User: The binder covers a mostly hydrophobic surface formed by helices of a two pore domain potassium channel family protein from Actinomycetota.

The target is: MDAEDRHAEDDRWDRSGGRVLMAAAFGILGIGTVAYHYLEGWGWIDALYFSTVALTTVGFGDLAPTKPITKLFTVGYLLTGIAIIGLYLDHRLRRARYRRARRHRK

The starting minibinder is: SKKAVVVVAAVALLVGLGVVGAAADDDDDDDDDLEEVVKLSKELKDILKNPKKYSEEEILLKVIAFQLKVAAYVIKKVKKLEEKEEKKQ

Predicted complex (target, then binder):
């Protein structure tokens, strides 16, 4: 009983990992928004929109880099950003499953 | 333009250092990936001091390398935290 109640303290590790992943996810989105605004001259909303669509691998294709320098940036950006976003979502889903499992156990 | 690339590099440097700072614990200092992040951050700082010495492509390649190493460090850090949780069970 007491050991199971102390499993709620796993929030400590979740907060540390969650903060790191959240900072990385919002940081990578911020980098993309600034980059596409300045490199392609898109409005701020379009730059944010493209960054989100690309990082979530939706890829509607309505906006795309046109300049070689933006394409070079995008290669590195997507490789790093998709990895970070994916890990963040996996971490969040694991927290949701863990909390659901505790409720079902009772 | 070079100005645009320099702005991108500056923002990437600030974000990357912030992420690494948030990920670094009190004594998490012997990681090779962290050492490389610090090295790349210094190289980016040097580029930002004298951007005329570098082409736009060179600057963005350094930004990409920095982003990759920051991501590697973050991934490794999260895996270490997950391993500690498993051992407590």
């Amino acid at each position: 009983m007491d050991a199971e109640d102390r499993h709620a303290e796993d929030d400590r590790w979740d907060r540390s990992g969650g903060r790191v992943l959240m900072a990385a996810a919002f940081g990578i989105l911020g980098i993309g928004t600034v980059a596409y605004h300045y490199l392609e001259g898109w409005g701020w909303i379009d730059a944010l929109y493209f960054s989100t669509v690309a990082l979530t691998t939706v890829g509607f294709g309505d906006l795309a880099p046109t300049k070689p320098i933006t394409k070079l940036f995008t290669v590195g950006y997507l490789l790093t950003g998709i990895a970070i976003i994916g890990l963040y979502l996996d971490h969040r889903l694991r927290r949701a499953r863990y909390r659901r499992a505790r409720r079902h156990r009772k | 333009s070079k100005k645009a690339v320099v702005v991108v590099a500056a923002v990437a440097l600030l974000v990357g250092l912030g992420v690494v700072g948030a990920a670094a614990d009190d004594d998490d200092d012997d990681d090779d990936d962290l050492e490389e992040v610090v090295k790349l951050s210094k190289e980016l700082k040097d580029i930002l001091k004298n951007p005329k010495k570098y082409s736009e492509e060179e600057i963005l390649l350094k930004v990409i390398a920095f982003q990759l190493k920051v991501a590697a460090y973050v991934i490794k850090k999260v895996k270490k935290l997950e391993e500690k949780e498993e051992k407590k069970q």

How does it sit there?

Model: Its first helix lays valines and alanines along the target from Val20 to Leu39, while its third runs along the target from Ile69 to Leu87. All structures and binding effects here, however believable, come from computation rather than measurement. Each variant makes changes to the parent, the best binder so far.

User: What happens with p.Val5Met, p.Ala23Gly and p.Glu82Met together?

Model: Predicted binding is weaker, so the parent stays. In the parent, Ala23 rests against target Val20, Val5 grazes target Leu39 and Ile69, and Glu82 just reaches target Arg94. The variant cannot be placed reliably, so its contacts are unknown and no single change can be blamed.

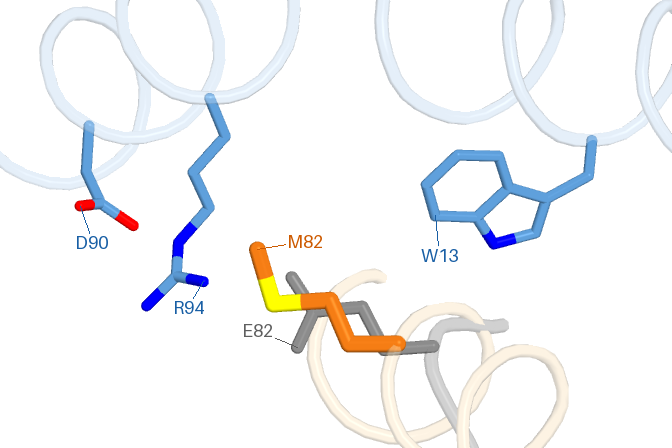
The binder's p.Glu82Met is shown near target Trp13, Asp90 and Arg94, with the old side chain gray, the new one orange and target residues blue. Dashes in these pictures mark polar contacts in a single prediction; the text counts only contacts that most of the models share.

User: What about p.Leu81Met, in the third helix?

Model: Predicted binding is about the same. Leucine lies against target Ser16, whereas methionine meets target Trp13, and binder Val74 loses touch with target Val20. Trading contacts brings no clear benefit, and the change is not kept.

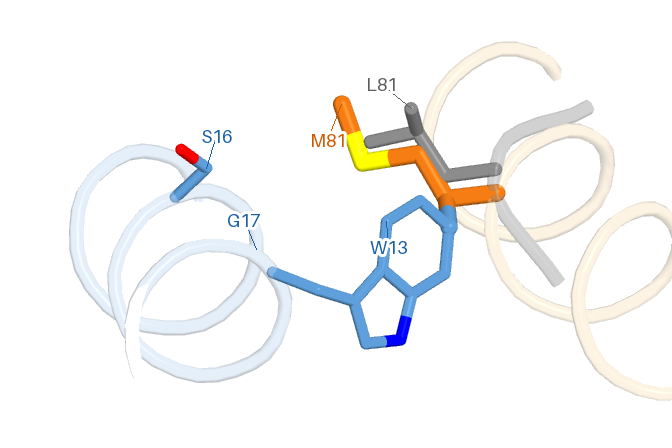
Binder p.Leu81Met appears with target Trp13, Ser16 and Gly17.

User: And p.Val7Trp, in the first helix?

Model: This variant is predicted to bind more weakly and is dropped. Valine sits against target Tyr38. Tryptophan may be too bulky for that spot, but with no dependable placement of the variant, this is only an inference.

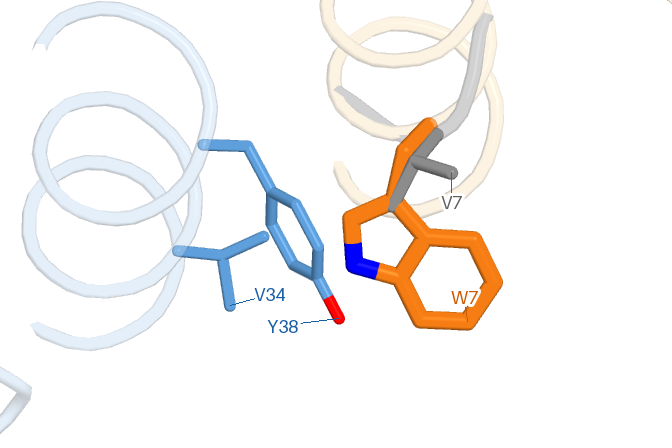
Binder p.Val7Trp is shown near target Val34 and Tyr38, with the variant laid onto the parent's pose.

User: How does p.Glu57Thr fare?

Model: Predicted binding hardly moves, and the parent stays. Glu57, early in the third helix, leans on target Leu72. The variant's position on the target is uncertain, so it is unclear whether the shorter threonine replaces that contact.

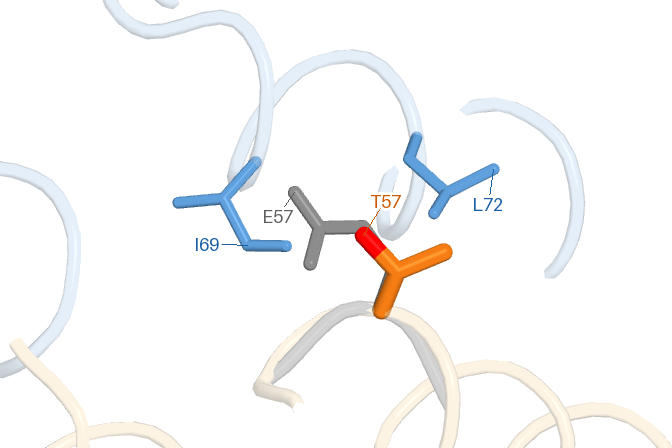
Binder p.Glu57Thr is drawn beside target Ile69 and Leu72.

User: What does p.Val78Ile do?

Model: It leaves predicted binding essentially level. Valine contacts target Leu21 and Leu87, and isoleucine keeps both while also reaching target Gly17. The extra carbon seems to fit without adding much, so valine stays.

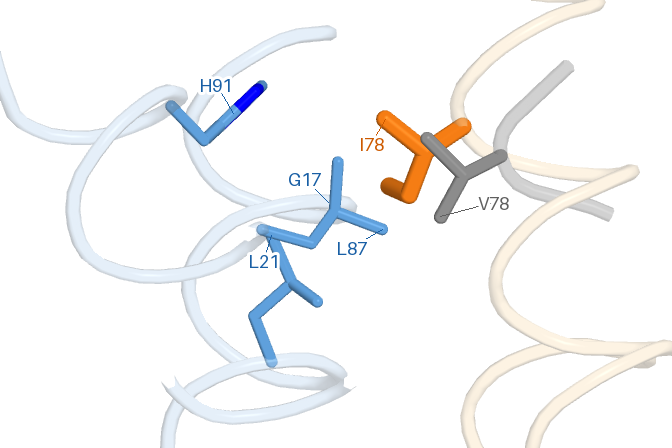
Binder p.Val78Ile sits among target Gly17, Leu21, Leu87 and His91.

User: And p.Glu82Arg?

Model: Predicted binding is much stronger, and this becomes the parent. Where glutamate only brushes target Arg94, arginine forms a salt bridge with target Asp90 and lies against Arg94. The new charge pair probably outweighs the repulsion between the two arginines. Elsewhere, binder Val74 shifts from target Val20 to Ile84, and binder Lys84 meets target Trp13.

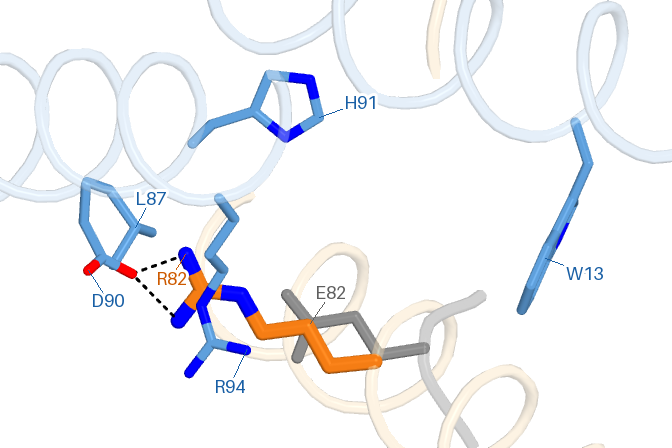
Binder p.Glu82Arg is shown with target Trp13, Leu87, Asp90, His91 and Arg94.

User: What follows from p.Leu81Pro?

Model: The variant is predicted to bind far more weakly and is discarded. In this parent Leu81 touches target Trp13, but proline holds no lasting contact. Binder Val78 gains target Gly17, yet the Arg82 salt bridge disappears, as do the contacts of Val11 with target Ile31 and Val74 with target Ile84. Proline lacks the backbone hydrogen that a helix needs, so it plausibly distorts this stretch.

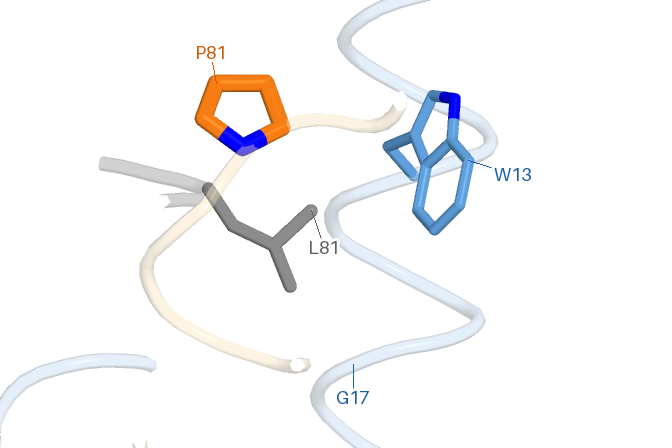
Binder p.Leu81Pro appears near target Trp13 and Gly17.

User: How about p.Glu85Ile, near the end of that helix?

Model: There is no clear difference in predicted binding. Glutamate sits near the like charge of target Asp14, and isoleucine removes that pairing and contacts target Trp13. Though this looks favorable, the contacts do not explain the flat result. Glu85 stays.

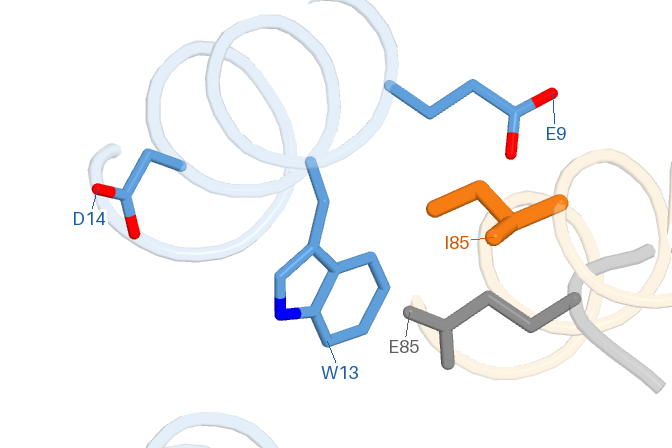
Binder p.Glu85Ile is drawn with target Glu9, Trp13 and Asp14.

User: What is the outcome of p.Ile64Asn?

Model: It is predicted to bind more tightly and becomes the parent. Isoleucine lies against target Leu72 and Gly76. Asparagine keeps the Gly76 contact and makes a hydrogen bond to the backbone of Leu72. Binder Leu60 and Leu61 also gain contact with target Leu72, while binder Lys84 leaves target Trp13. Glycine leaves the target's backbone accessible, which may let a short polar side chain find a partner amid hydrophobic neighbors.

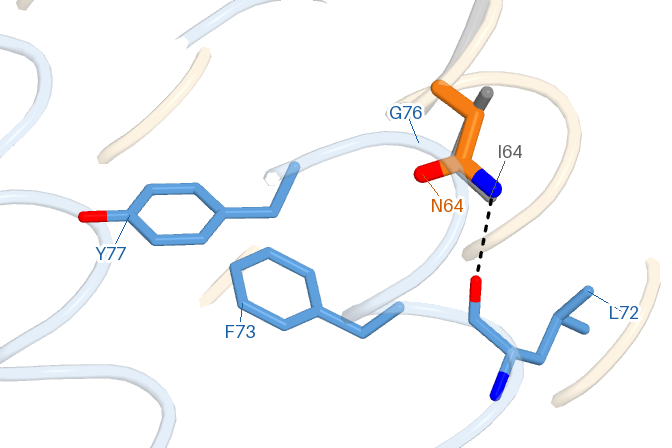
Binder p.Ile64Asn faces target Leu72, Phe73, Gly76 and Tyr77.

User: What about combining p.Val78Leu, p.Lys84Ala and p.Lys88Phe?

Model: Predicted binding is weaker, and none is kept. Val78 spans target Leu21 and Leu87, but leucine retains only Leu21. Binder position 84 has no stable contact before or after, and Phe88 merely grazes target Glu9, where lysine held nothing. Losing Leu87 may matter, though the three effects cannot be separated.

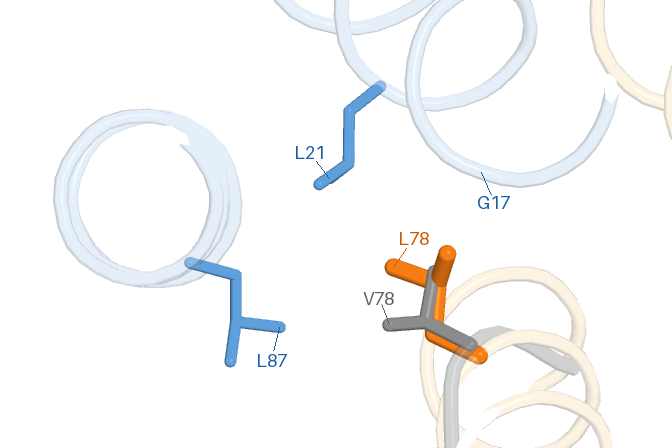
Binder p.Val78Leu is shown with target Gly17, Leu21 and Leu87.

User: And p.Ala71Trp with p.Leu81Ser and p.Lys88Arg?

Model: This set is predicted to bind more weakly, so the parent stands. Trp71 keeps alanine's contacts with target Thr80 and Ile84 and adds target Ala24 and Ile28. Binder Ile75 gains target Ile84, but Ala23, Gln67 and Val74 lose target Val20, Thr80 and Ile84, respectively. Ser81, like the leucine it replaces, only skims target Trp13, and Arg88 just reaches target Asp10. The large ring may displace its neighbors, although it is not tested alone.

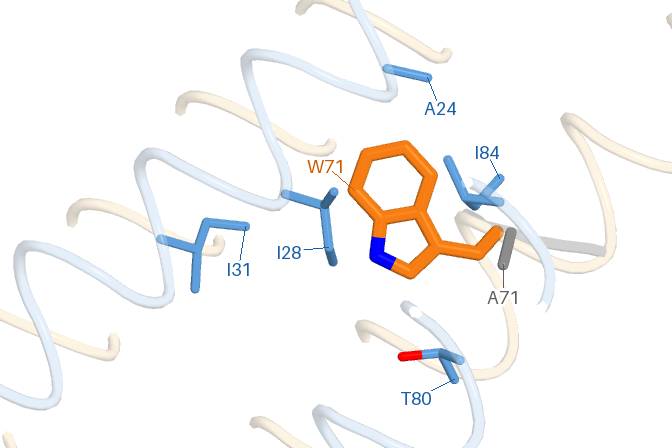
Binder p.Ala71Trp lies among target Ala24, Ile28, Ile31, Thr80 and Ile84.

User: What comes of p.Ala4Gln, p.Ala23Gly and p.Ala71Glu?

Model: Predicted binding is roughly unchanged, and they are not adopted. Gln4 keeps alanine's contact with target Tyr38 and adds a hydrogen bond to its backbone. Gly23 loosens the contact with target Val20, Glu71 still meets target Thr80 and Ile84, and binder Val74 gains target Ala24. Gains and losses may cancel, or each may be small.

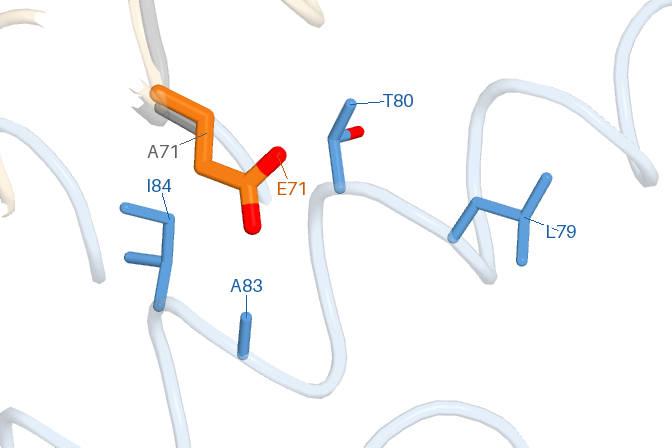
Binder p.Ala71Glu appears with target Leu79, Thr80, Ala83 and Ile84.

User: How do p.Asn64Leu, p.Gln67Thr and p.Gln89Ile do together?

Model: Predicted binding is much weaker, and the set is rejected. Leu64 touches target Phe73 and Gly76 but cannot make asparagine's hydrogen bond. Thr67 only grazes target Ile28 and Thr80, whereas glutamine sits firmly against Thr80, and the binder's last residue loses target Tyr98. In the first helix, Val8 loses target Leu39 and Phe73, and Val11 loses target Ile31. The missing hydrogen bond is a reasonable suspect, but any of the three could contribute.

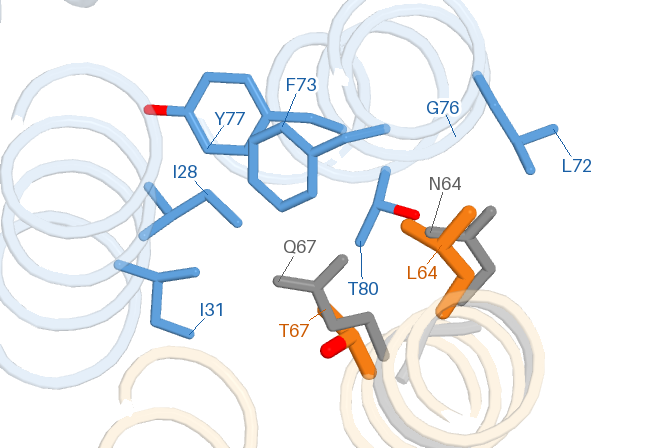
Binder p.Asn64Leu and p.Gln67Thr are drawn with target residues including Ile28, Leu72, Phe73, Gly76 and Thr80.

User: What does p.Leu81His give?

Model: Predicted binding stays about level. Leucine here only brushes target Trp13 and Gly17, while histidine settles against Trp13, and binder Leu68 gains target Leu79. As with methionine, reaching that tryptophan seems to be worth little, and the parent is retained.

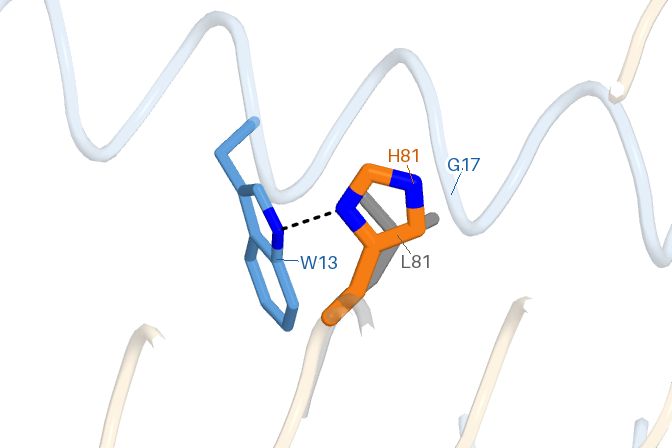
Binder p.Leu81His is shown beside target Trp13 and Gly17.

User: And p.Glu85Tyr?

Model: It makes no appreciable difference to predicted binding and is not kept. Glutamate in this parent skims target Trp13. Tyrosine contacts target Arg12 and Ser16, and binder Ala12 gains target Ile31. With isoleucine also neutral, binder position 85 appears to contribute little.

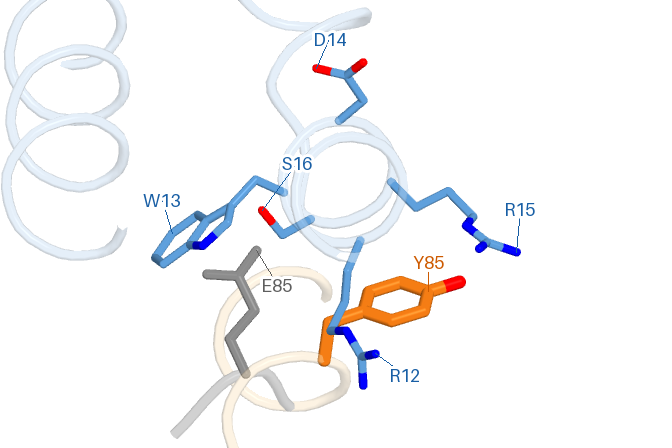
Binder p.Glu85Tyr appears near the target stretch from Arg12 to Ser16.

User: What happens with p.Glu56Ile, p.Gln67Tyr and p.Val74Trp?

Model: The variant is predicted to bind far more weakly and is set aside. The original residues contact target Ile69, Thr80 and Ile84, respectively. Two new aromatic rings could crowd the interface, but no trustworthy arrangement of the complex emerges, so the cause remains open.

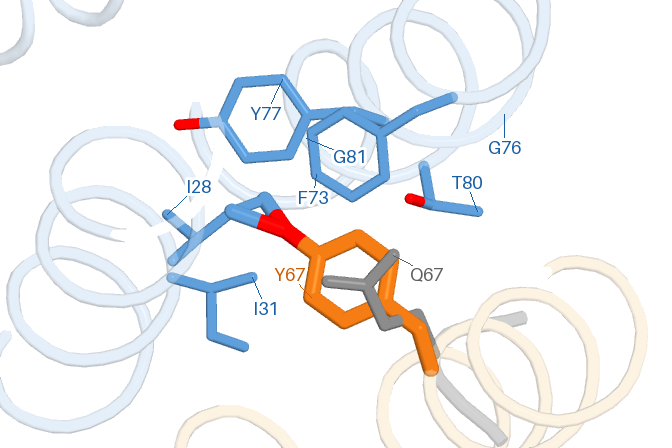
Binder p.Gln67Tyr is drawn with target residues including Ile31, Phe73, Tyr77 and Thr80.

User: What about p.Arg82Glu?

Model: Predicted binding is much weaker, so arginine stays. Glutamate forms its own salt bridge with target Arg94 and touches target Trp13, but it puts a negative charge near target Asp90, arginine's partner. Binder Leu60 also loses target Leu72. The two salt bridges are apparently not interchangeable, and this site seems to favor pairing with Asp90.

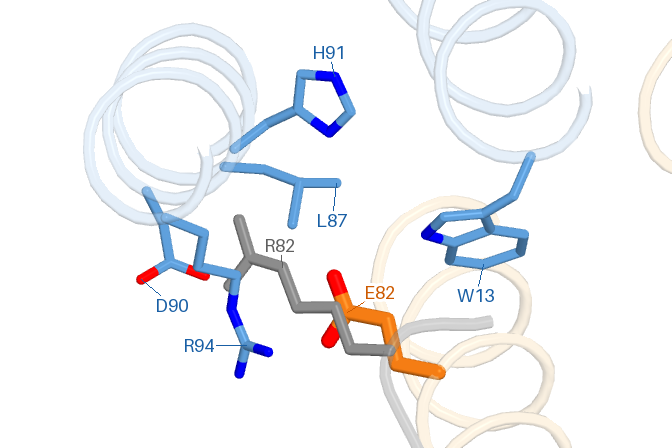
Binder p.Arg82Glu is shown among target Trp13, Leu87, Asp90, His91 and Arg94.

User: How does the combination of p.Leu60Val, p.Gln67Met and p.Leu81Met fare?

Model: Predicted binding is stronger, and all three pass into the new parent. Val60 keeps leucine's contacts with target Ile69, Leu72 and Phe73. Where Gln67 meets only target Thr80, methionine also reaches target Ile31, Phe73 and Tyr77. Met81 stays at the fringe, skimming target Ser16 and Gly17, and binder Leu68 gains target Leu79. Flexible, nonpolar Met67 suits its hydrophobic surroundings and may drive the gain, but no variant isolates it.

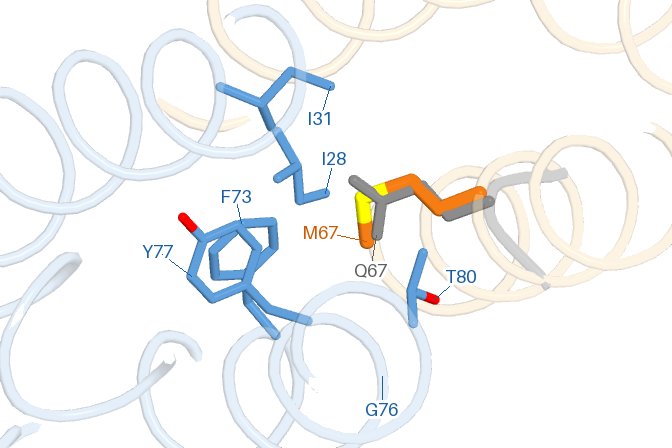
Binder p.Gln67Met sits among target Ile28, Ile31, Phe73, Gly76, Tyr77 and Thr80.

User: And p.Val8Tyr with p.Ala22Phe and p.Gln89Arg?

Model: This variant is predicted to bind much more weakly and is dropped. Val8 contacts target Ala35, Leu39 and Phe73, and tyrosine trades Leu39 for Ile31. Phe22 lies against target Arg19, Val20 and Ala23, where alanine only grazes Val20. Arg89 brushes target Tyr98, where glutamine has no lasting contact. The added bulk may disturb the first helix, but the contacts do not establish why the loss is so large.

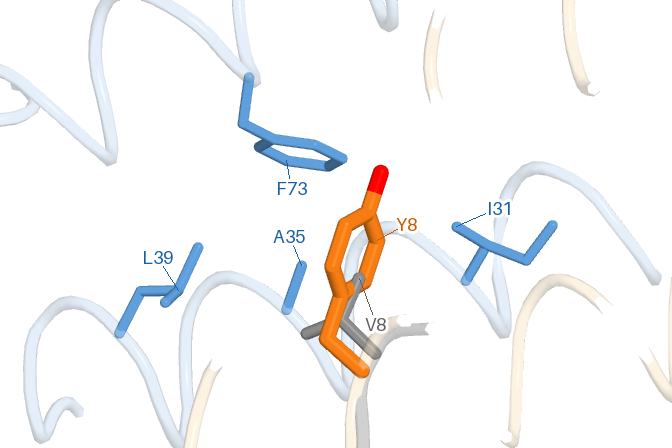
Binder p.Val8Tyr is drawn with target Ile31, Ala35, Leu39 and Phe73.

User: Which design is best overall?

Model: It is the one carrying p.Leu60Val, p.Ile64Asn, p.Gln67Met, p.Leu81Met and p.Glu82Arg. It is predicted to bind far more tightly than the starting design, with a confidently modelled interface.

Its sequence is: SKKAVVVVAAVALLVGLGVVGAAADDDDDDDDDLEEVVKLSKELKDILKNPKKYSEEEIVLKVNAFMLKVAAYVIKKVKKMREKEEKKQ

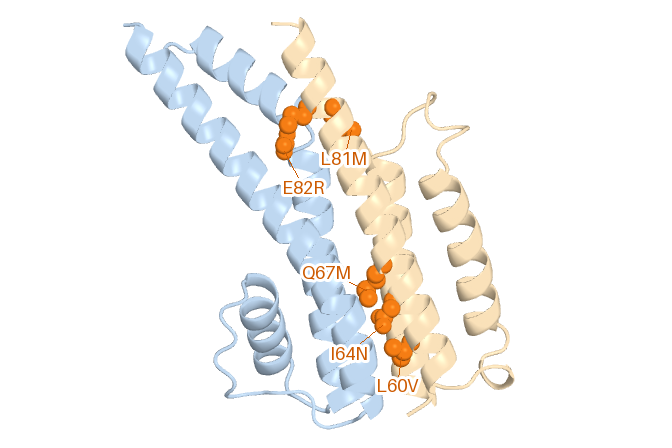
The whole final complex shows the target in pale blue and the binder in pale orange, with side chains that differ from the start as orange spheres.

User: So what does this target want from a binder?

Model: The predictions favor two helices lying against its hydrophobic face. On the binder's first helix, alanines and valines at positions 4, 7, 8, 11, 12, 15, 19 and 23 cover the target from Val20 to Leu39, with Val8 also reaching target Phe73. On the third, nonpolar side chains at 60, 61, 67, 68, 71, 74, 75 and 78 provide most of the packing. Methionine at 67 is promising, though supported only in combination.

The clearest preferences are polar: arginine at binder position 82 to pair with target Asp90, and asparagine at 64 to bond with the backbone of target Leu72. Binder positions 81 and 85 tolerate several side chains, with little predicted reward for extra contacts.

The predictions argue against glutamate at 82, proline at 81 and tryptophan at 7. Large aromatics at binder positions 8, 22, 67, 71 and 74 also deserve caution, although each appears only alongside other changes.